Designing a nanobody against a YdhG-like protein

A tryptophan in a loop is the most distinctive residue of this site on a YdhG-like domain-containing protein from Microbacteriaceae. Around it lie other loops, a few strands and the start of the chain. The binder is a nanobody, numbered sequentially rather than by an antibody scheme. The structures and binding effects below, however plausible, are computed predictions and have not been measured.

Target sequence: MPNQFRSIDEFLESLPPEGRREAETLRSLVTSAHPGLTESIKWNSPNYSLGDIDLLTMNVPRSGPLRLILHKGTKVAEDKAAAPQFDGDPDGLLTWHSNIRASVRMSASDSDVIANVIRAWVASAT

Starting nanobody: QVQLVESGGGLVRTGGSLRLSCAASGSVSLFSEMKWYRQAPGLQREWIATISGSGILFYASSVEGRFTGSRENEETVYLYLNNLEPEDTAVYYCEVDEPGSGGGYWGQGTQVTVSS

The two are predicted to dock like this:
């Protein structure tokens, strides 16, 4: 499959100015969460991994707010009926889509709380 | 796990149009990337279109301007094939790939045959 973006910088340049600023803020939030995180383009989107495990992917919809997708890669079997095993979101900011997949809507007012959720998520992957 | 069924293929004359459908079930989200490929007999599978998790559409140059993809919901995508030519004859496949899934899921394909 042809990758339509060669880099996260190229992805960001493709966005309107408002969306680009929001995505650059999220990029900074994610990269500051753990020094071992590496950036790549996967699924035509900014993606963040720890070693070989994909953990976070940016979702930039055509309309509506920017989101971060939190996922466990292939390490744990996905099951929409099973409860998630994660205690790093005490304020309930995550929307769960399965036992191992969640998303968070980006908001400037919640950025410190979101940063803590991201750090906990990355820490849970060891 | 995801199951995919393509449909809408058939026999059509040069210059004709078809609408292909891809129906997905199982663990599919609106964040998934949906792709179309085709394979003519004896040839390698060729990527032709992507609908990204962000809703952005990408096309291979061989079909751009003639084919249009759309996503109706998290489970269903369409590919509109216009101005078909005999070289468009192939089995058409959809693939869904969830962020972090470790690989894509494929359907069985739907045959498109374009007569001169």
């Amino acid at each position: 499959m042809p990758n339509q973006f060669r880099s996260i910088d190229e992805f960001l340049e493709s966005l309107p100015p408002e969306g680009r600023r929001e995505a650059e803020t999220l990029r900074s939030l994610v990269t500051s969460a753990h020094p071992g995180l590496t950036e790549s383009i996967k699924w035509n989107s900014p993606n963040y991994s720890l070693g070989d495990i994909d953990l976070l992917t940016m979702n930039v919809p055509r309309s509506g707010p920017l989101r971060l997708i939190l996922h466990k890669g292939t390490k744990v079997a996905e099951d929409k009926a099973a409860a998630p095993q994660f205690d790093g979101d005490p304020d309930g900011l995550l929307t769960w889509h399965s036992n191992i997949r969640a998303s968070v809507r980006m908001s400037a007012s919640d950025s410190d709380v979101i940063a803590n959720v991201i750090r906990a998520w990355v820490a849970s992957a060891t | 796990q995801v199951q995919l069924v393509e449909s809408g293929g058939g026999l059509v004359r040069t210059g004709g149009s078809l609408r292909l459908s891809c129906a997905a079930s199982g663990s599919v989200s609106l964040f998934s990337e949906m792709k179309w490929y085709r394979q003519a007999p004896g040839l390698q599978r060729e990527w032709i279109a992507t609908i990204s998790g962000s809703g952005i559409l990408f096309y291979a140059s061989s079909v751009e301007g003639r084919f249009t993809g759309s996503r109706e919901n998290e489970e269903t995508v369409y590919l509109y094939l216009n101005n078909l030519e005999p070289e468009d004859t192939a089995v058409y496949y959809c693939e869904v790939d969830e962020p972090g899934s470790g690989g894509g899921y494929w359907g069985q394909g739907t045959q498109v045959t374009v007569s001169s």

That tryptophan is the target's W43. At the start, binder residues E33 in CDR1 and D97 and P99 in CDR3 lie against it. Binder F31 rests on the target's strands, and binder F58 meets target Q4, F5 and N44.

With K35->V and G100->Y, how does the binder compare with the starting design?

Prediction: It binds far worse. K35 in CDR1 originally grazes target M1, while G100 in CDR3 brushes target W43, H71, G73 and T74. The variant has no reliable pose. A tyrosine may be too bulky for the glycine's place, but the two mutations cannot be judged separately.

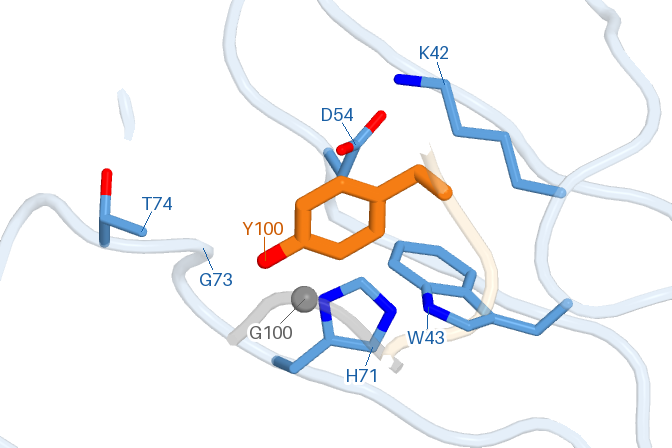
G100->Y overlaid on the earlier pose near target W43, H71 and T74, with the old side chain gray, the new one orange and target residues blue. Throughout, dashed lines are the polar contacts of just the one model drawn; some don't hold up in repeat predictions, and the text doesn't count them.

Can we order K35->R with P99->Q without worrying about losing binding?

Prediction: No, binding likely drops sharply. Arginine keeps the charge at 35, while glutamine replaces a compact ring that sits against target W43 and T57. The proline's backbone also hydrogen-bonds to target R101. The variant cannot be placed with confidence, so which contacts suffer is unknown.

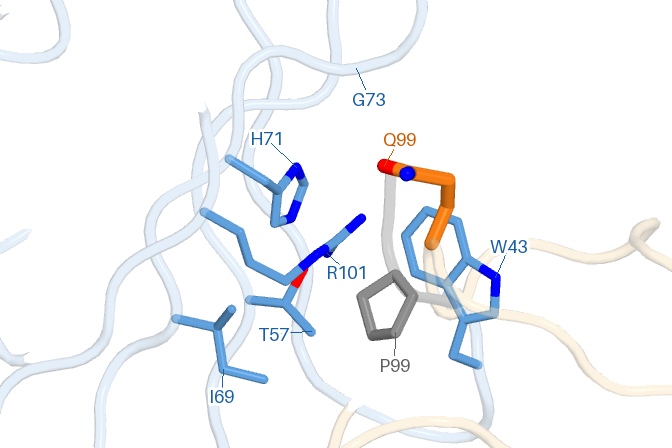
P99->Q overlaid on the earlier pose, with target W43, T57 and R101.

Is S54->W with F58->Y predicted to improve on the best design so far?

Prediction: No, it is a step backward. In CDR2, S54 hydrogen-bonds to the backbones of target V60 and R62. Tryptophan gives up those bonds and leans on target N59 and V60 instead, while Y58 keeps the phenylalanine's partners. Binder K35 gains target P2, and binder P99 loses target T57. The lost hydrogen bonds are a plausible cause, though neither mutation is tested alone.

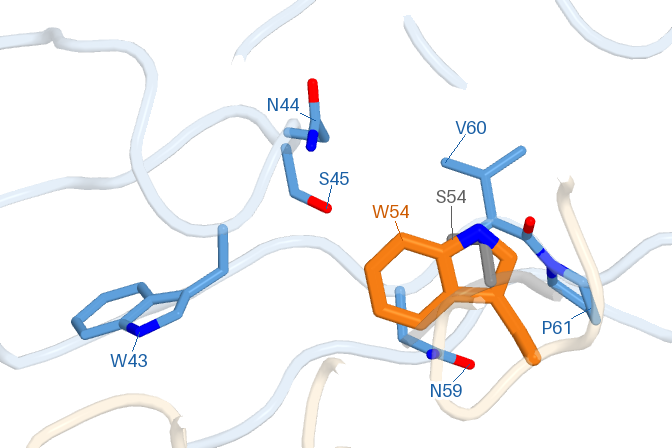
S54->W beside target N59, V60 and P61.

Do F31->Y and T50->P cost us anything in binding?

Prediction: Yes, a great deal is lost. F31 in CDR1 nestles among target N59, R67, I69, H97 and S103, and T50 in CDR2 just reaches target N44. No dependable pose emerges. The added hydroxyl may fit poorly, or proline may distort the binder's backbone.

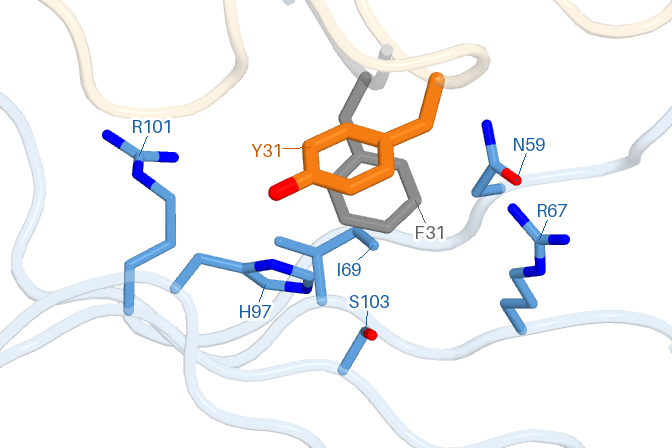
F31->Y among target N59, R67, I69 and H97.

Do E33->S and F58->H do anything to binding at all?

Prediction: Yes, they weaken it greatly. Binder E33 lies along target W43 and hydrogen-bonds to target N44. Serine has much less reach, and histidine offers target F5 a more polar ring than phenylalanine does. Either could matter, but the modelled complex is too uncertain to tell.

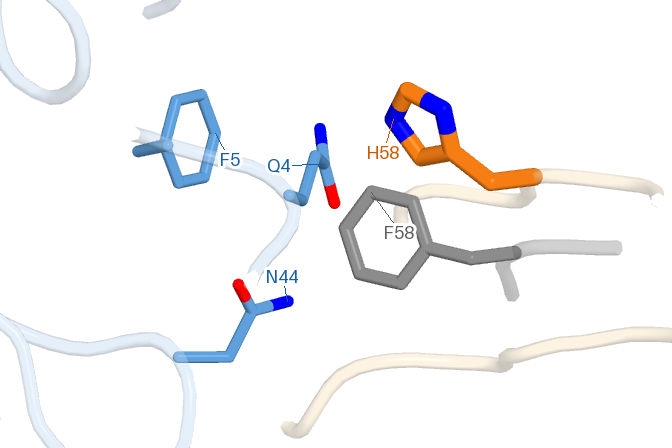
F58->H near target Q4, F5 and N44.

With P99->T alone, how does the binder compare with the best design so far?

Prediction: It binds far worse. No convincing pose remains to show what becomes of the proline's contacts with target W43, T57 and R101. Proline restricts the backbone, so this version of CDR3 may rely on it for its shape.

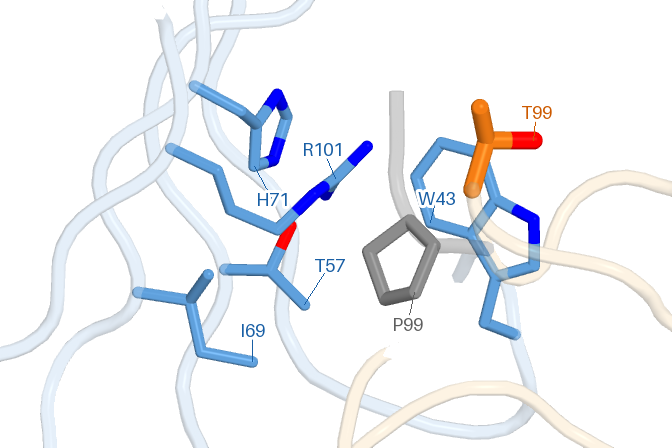
P99->T overlaid on the earlier pose, with target W43, T57 and I69.

Can we order K35->Q with G53->E and expect to keep binding?

Prediction: No, binding likely drops. G53 in CDR2 offers only a backbone hydrogen bond to target N59. Glutamate bonds to N59 too, adding a backbone bond to target R62 and a salt bridge with target R67, while Q35 settles against target M1. However, binder S54 loses its hydrogen bonds, and binder E33 moves its packing from target W43 to N44. The new contacts apparently do not repay those losses.

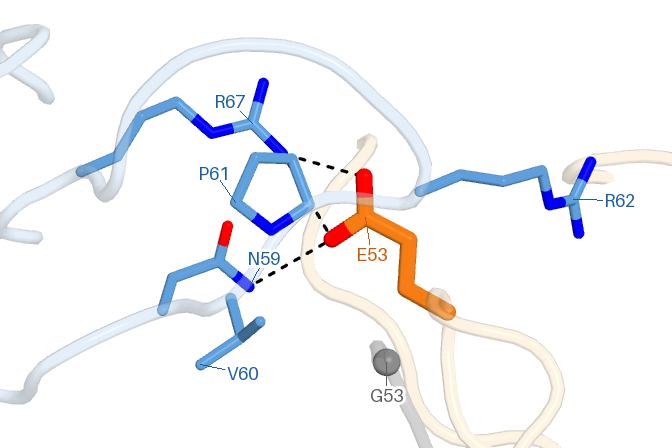
G53->E near target N59, R62 and R67, with the old binder overlaid on the new pose.

Is F58->A with D97->Y predicted to be an improvement?

Prediction: No, it is a large step backward. Alanine keeps target Q4 but loses F5 and N44. Binder D97 packs against target W43 and hydrogen-bonds to it, whereas tyrosine only skims W43 and target M1. The pose shifts, and binder L30 takes up target I69 and H97 as binder F31 leaves N59, R67 and I69. Losing the ring at 58 may contribute, but its effect is not isolated.

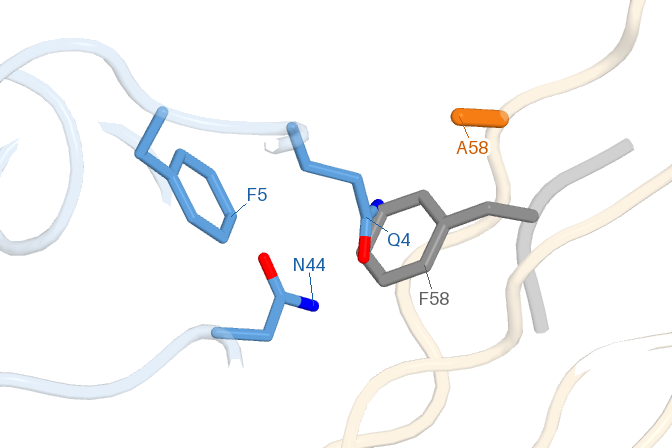
F58->A beside target Q4, F5 and N44.

Do G26->R and G100->Q cost us any binding?

Prediction: Yes, the loss is large. G26 in CDR1 makes a backbone hydrogen bond to target K80, so arginine could bring like charges together. Glutamine adds a side chain near target W43 and H71. Without a trustworthy pose, both explanations remain guesses.

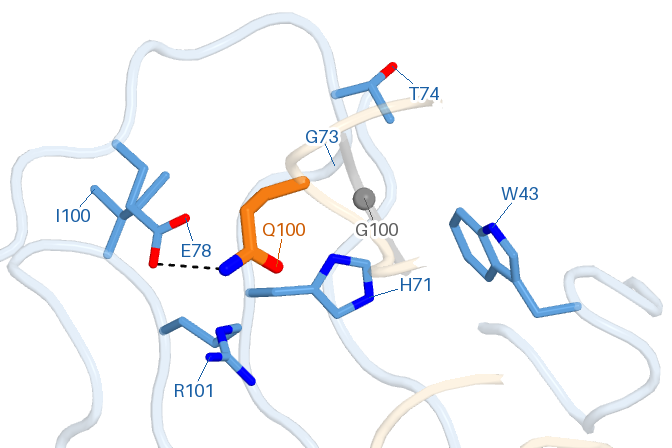
G100->Q near target W43, H71, G73 and T74.

Do S27->W and P99->N have any effect on binding?

Prediction: Yes, they weaken it severely. Binder S27 has only a glancing contact with target K80, and the model finds no firm placement for the variant. This fits the idea that the starting CDR3 needs its proline, although the bulky tryptophan could also be responsible.

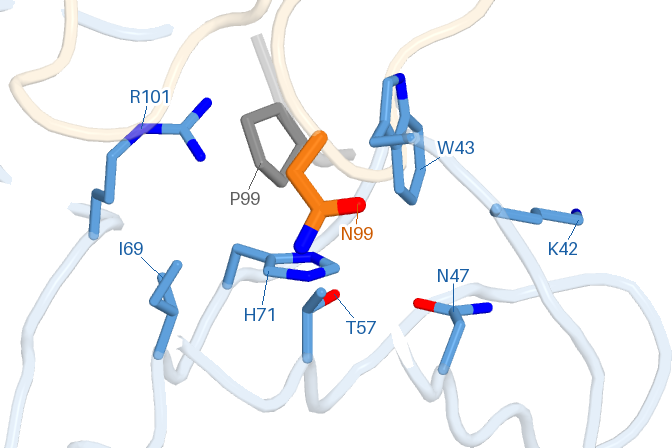
P99->N overlaid on the earlier pose, with target W43, T57 and R101.

With S54->L and G100->F, how does the binder compare with the best design so far?

Prediction: It binds far worse. Leucine lacks the hydroxyl that binder S54 offers to the backbone of target V60, and phenylalanine may crowd the CDR3 tip beside target W43. The pose is again unresolved, leaving each mutation's share unknown.

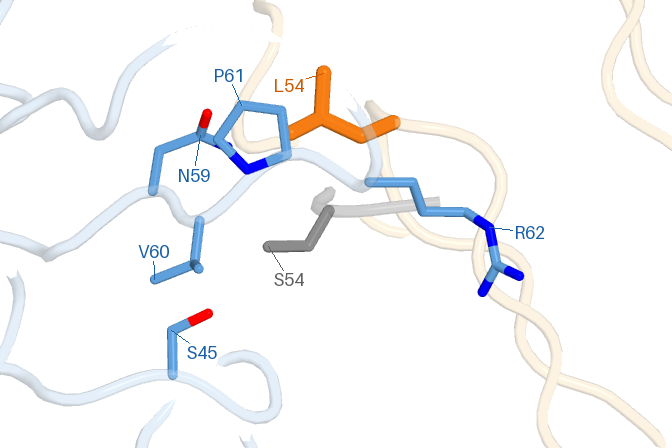
S54->L overlaid on the earlier pose, with target V60, P61 and R62.

Can we order D97->S with S101->V without fear of losing binding?

Prediction: Yes, binding should improve. In CDR3, S97 gives up the aspartate's hydrogen bond and keeps only a faint contact with target W43. V101 rests against target R101, which the serine merely grazed. The pose shifts: binder W47 moves from target P2 to N3, binder T50 bonds to the N3 backbone, and binder I56 meets target F5. Binder E33 and G53 lose their hydrogen bonds to target N44 and N59. The gain may come from this reseating, and neither mutation can claim it alone. Both are carried forward.

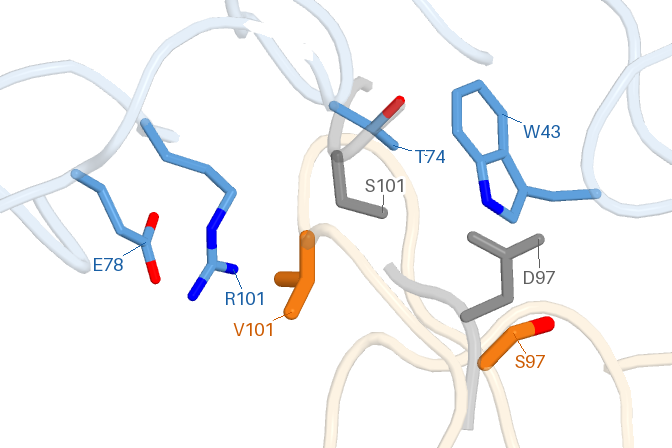
D97->S and S101->V with target W43, T74, E78 and R101.

Is I56->V predicted to improve on this new best design?

Prediction: Yes, it is an improvement. Both side chains at this CDR2 position lie against target F5, and binder F31 gains a backbone hydrogen bond to target N59. Valine is one carbon smaller and may let the surfaces settle together while preserving the hydrophobic contact. It is kept.

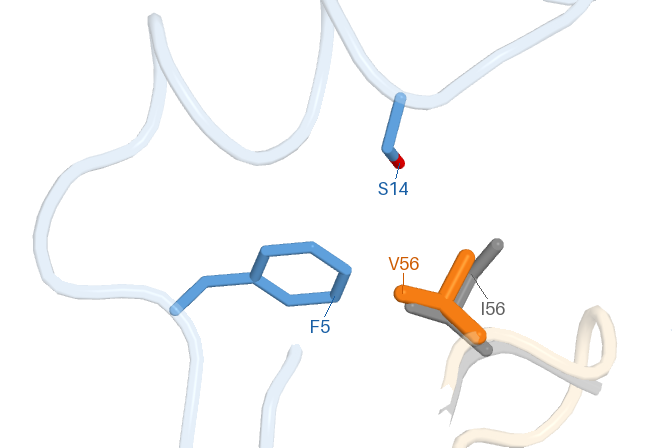
I56->V near target F5 and S14.

Do V28->S and P99->T cost us anything in binding?

Prediction: No, they gain binding. V28 in CDR1 has no lasting target contact by now, and serine only brushes target H97. Threonine keeps the proline's current contacts with target T57 and I69 but releases W43. Binder V101 trades its packing against target R101 for a backbone hydrogen bond to W43, and binder S54 gains packing with target V60. Binder L30 loses a backbone bond to target N59, and binder S32 leaves W43.

P99->T alone is predicted to be very harmful in the starting design, so the intervening mutations, or S28, presumably change what this position tolerates. Both mutations are carried forward.

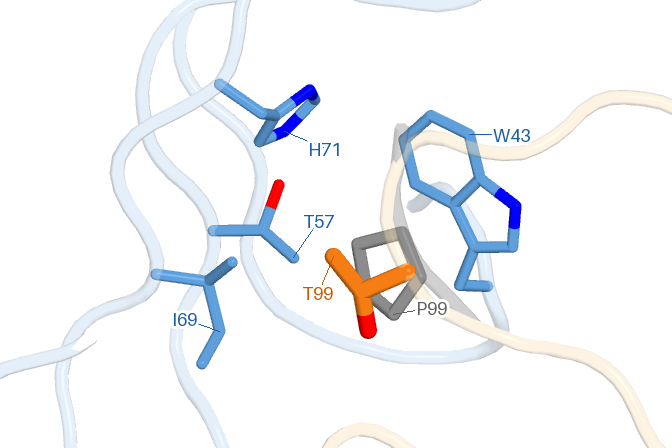
P99->T with target W43, T57, I69 and H71.

Does G100->V do anything to binding at all?

Prediction: Yes, it weakens it greatly. Valine presses against target W43, H71, G73 and R101, which glycine only brushes. Yet binder E33 and V101 lose their contacts with W43, and binder S54 loses its packing with target V60. This lone mutation suggests that the loop needs glycine's small size or backbone freedom, in keeping with the tyrosine, glutamine and phenylalanine variants.

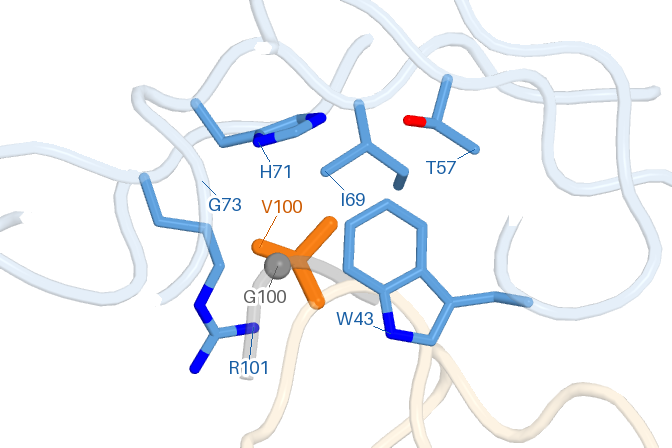
G100->V among target W43, H71, G73 and R101.

The best design overall carries V28->S, I56->V, D97->S, P99->T and S101->V. It is predicted to bind far better than the starting nanobody, with a confidently modelled interface.

Final nanobody: QVQLVESGGGLVRTGGSLRLSCAASGSSSLFSEMKWYRQAPGLQREWIATISGSGVLFYASSVEGRFTGSRENEETVYLYLNNLEPEDTAVYYCEVSETGVGGGYWGQGTQVTVSS

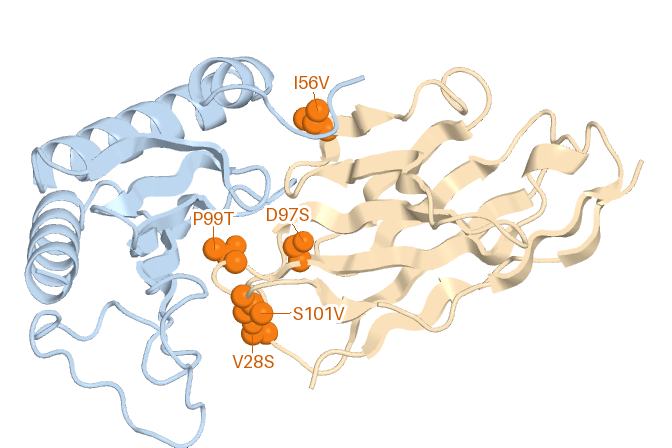
The whole final complex, with the target pale blue, the binder pale orange and the changed side chains as orange spheres.

What does this target want? Around target W43 and N44, the predictions favor a glutamate at binder 33 that packs and hydrogen-bonds, a backbone bond from binder V101, and glycine at binder 100. At target N3, Q4 and F5, they favor hydrophobic cover from binder W47, F58 and a compact V56. On target T57, I69 and H97, the final model places binder L30 and T99, with threonine favored only alongside the other mutations. A small polar S54 suits target V60, binder E98 forms a salt bridge with target R101, and backbone bonds link binder S29 and R71 to target R67 and R62.

The predictions argue against adding a side chain at binder 100 or replacing P99 in the starting loop. Less firmly, since those mutations come in pairs, they disfavor bulk at 54 and a small or more polar residue at 58. Above all, they discourage buying new contacts at one position by disturbing those elsewhere.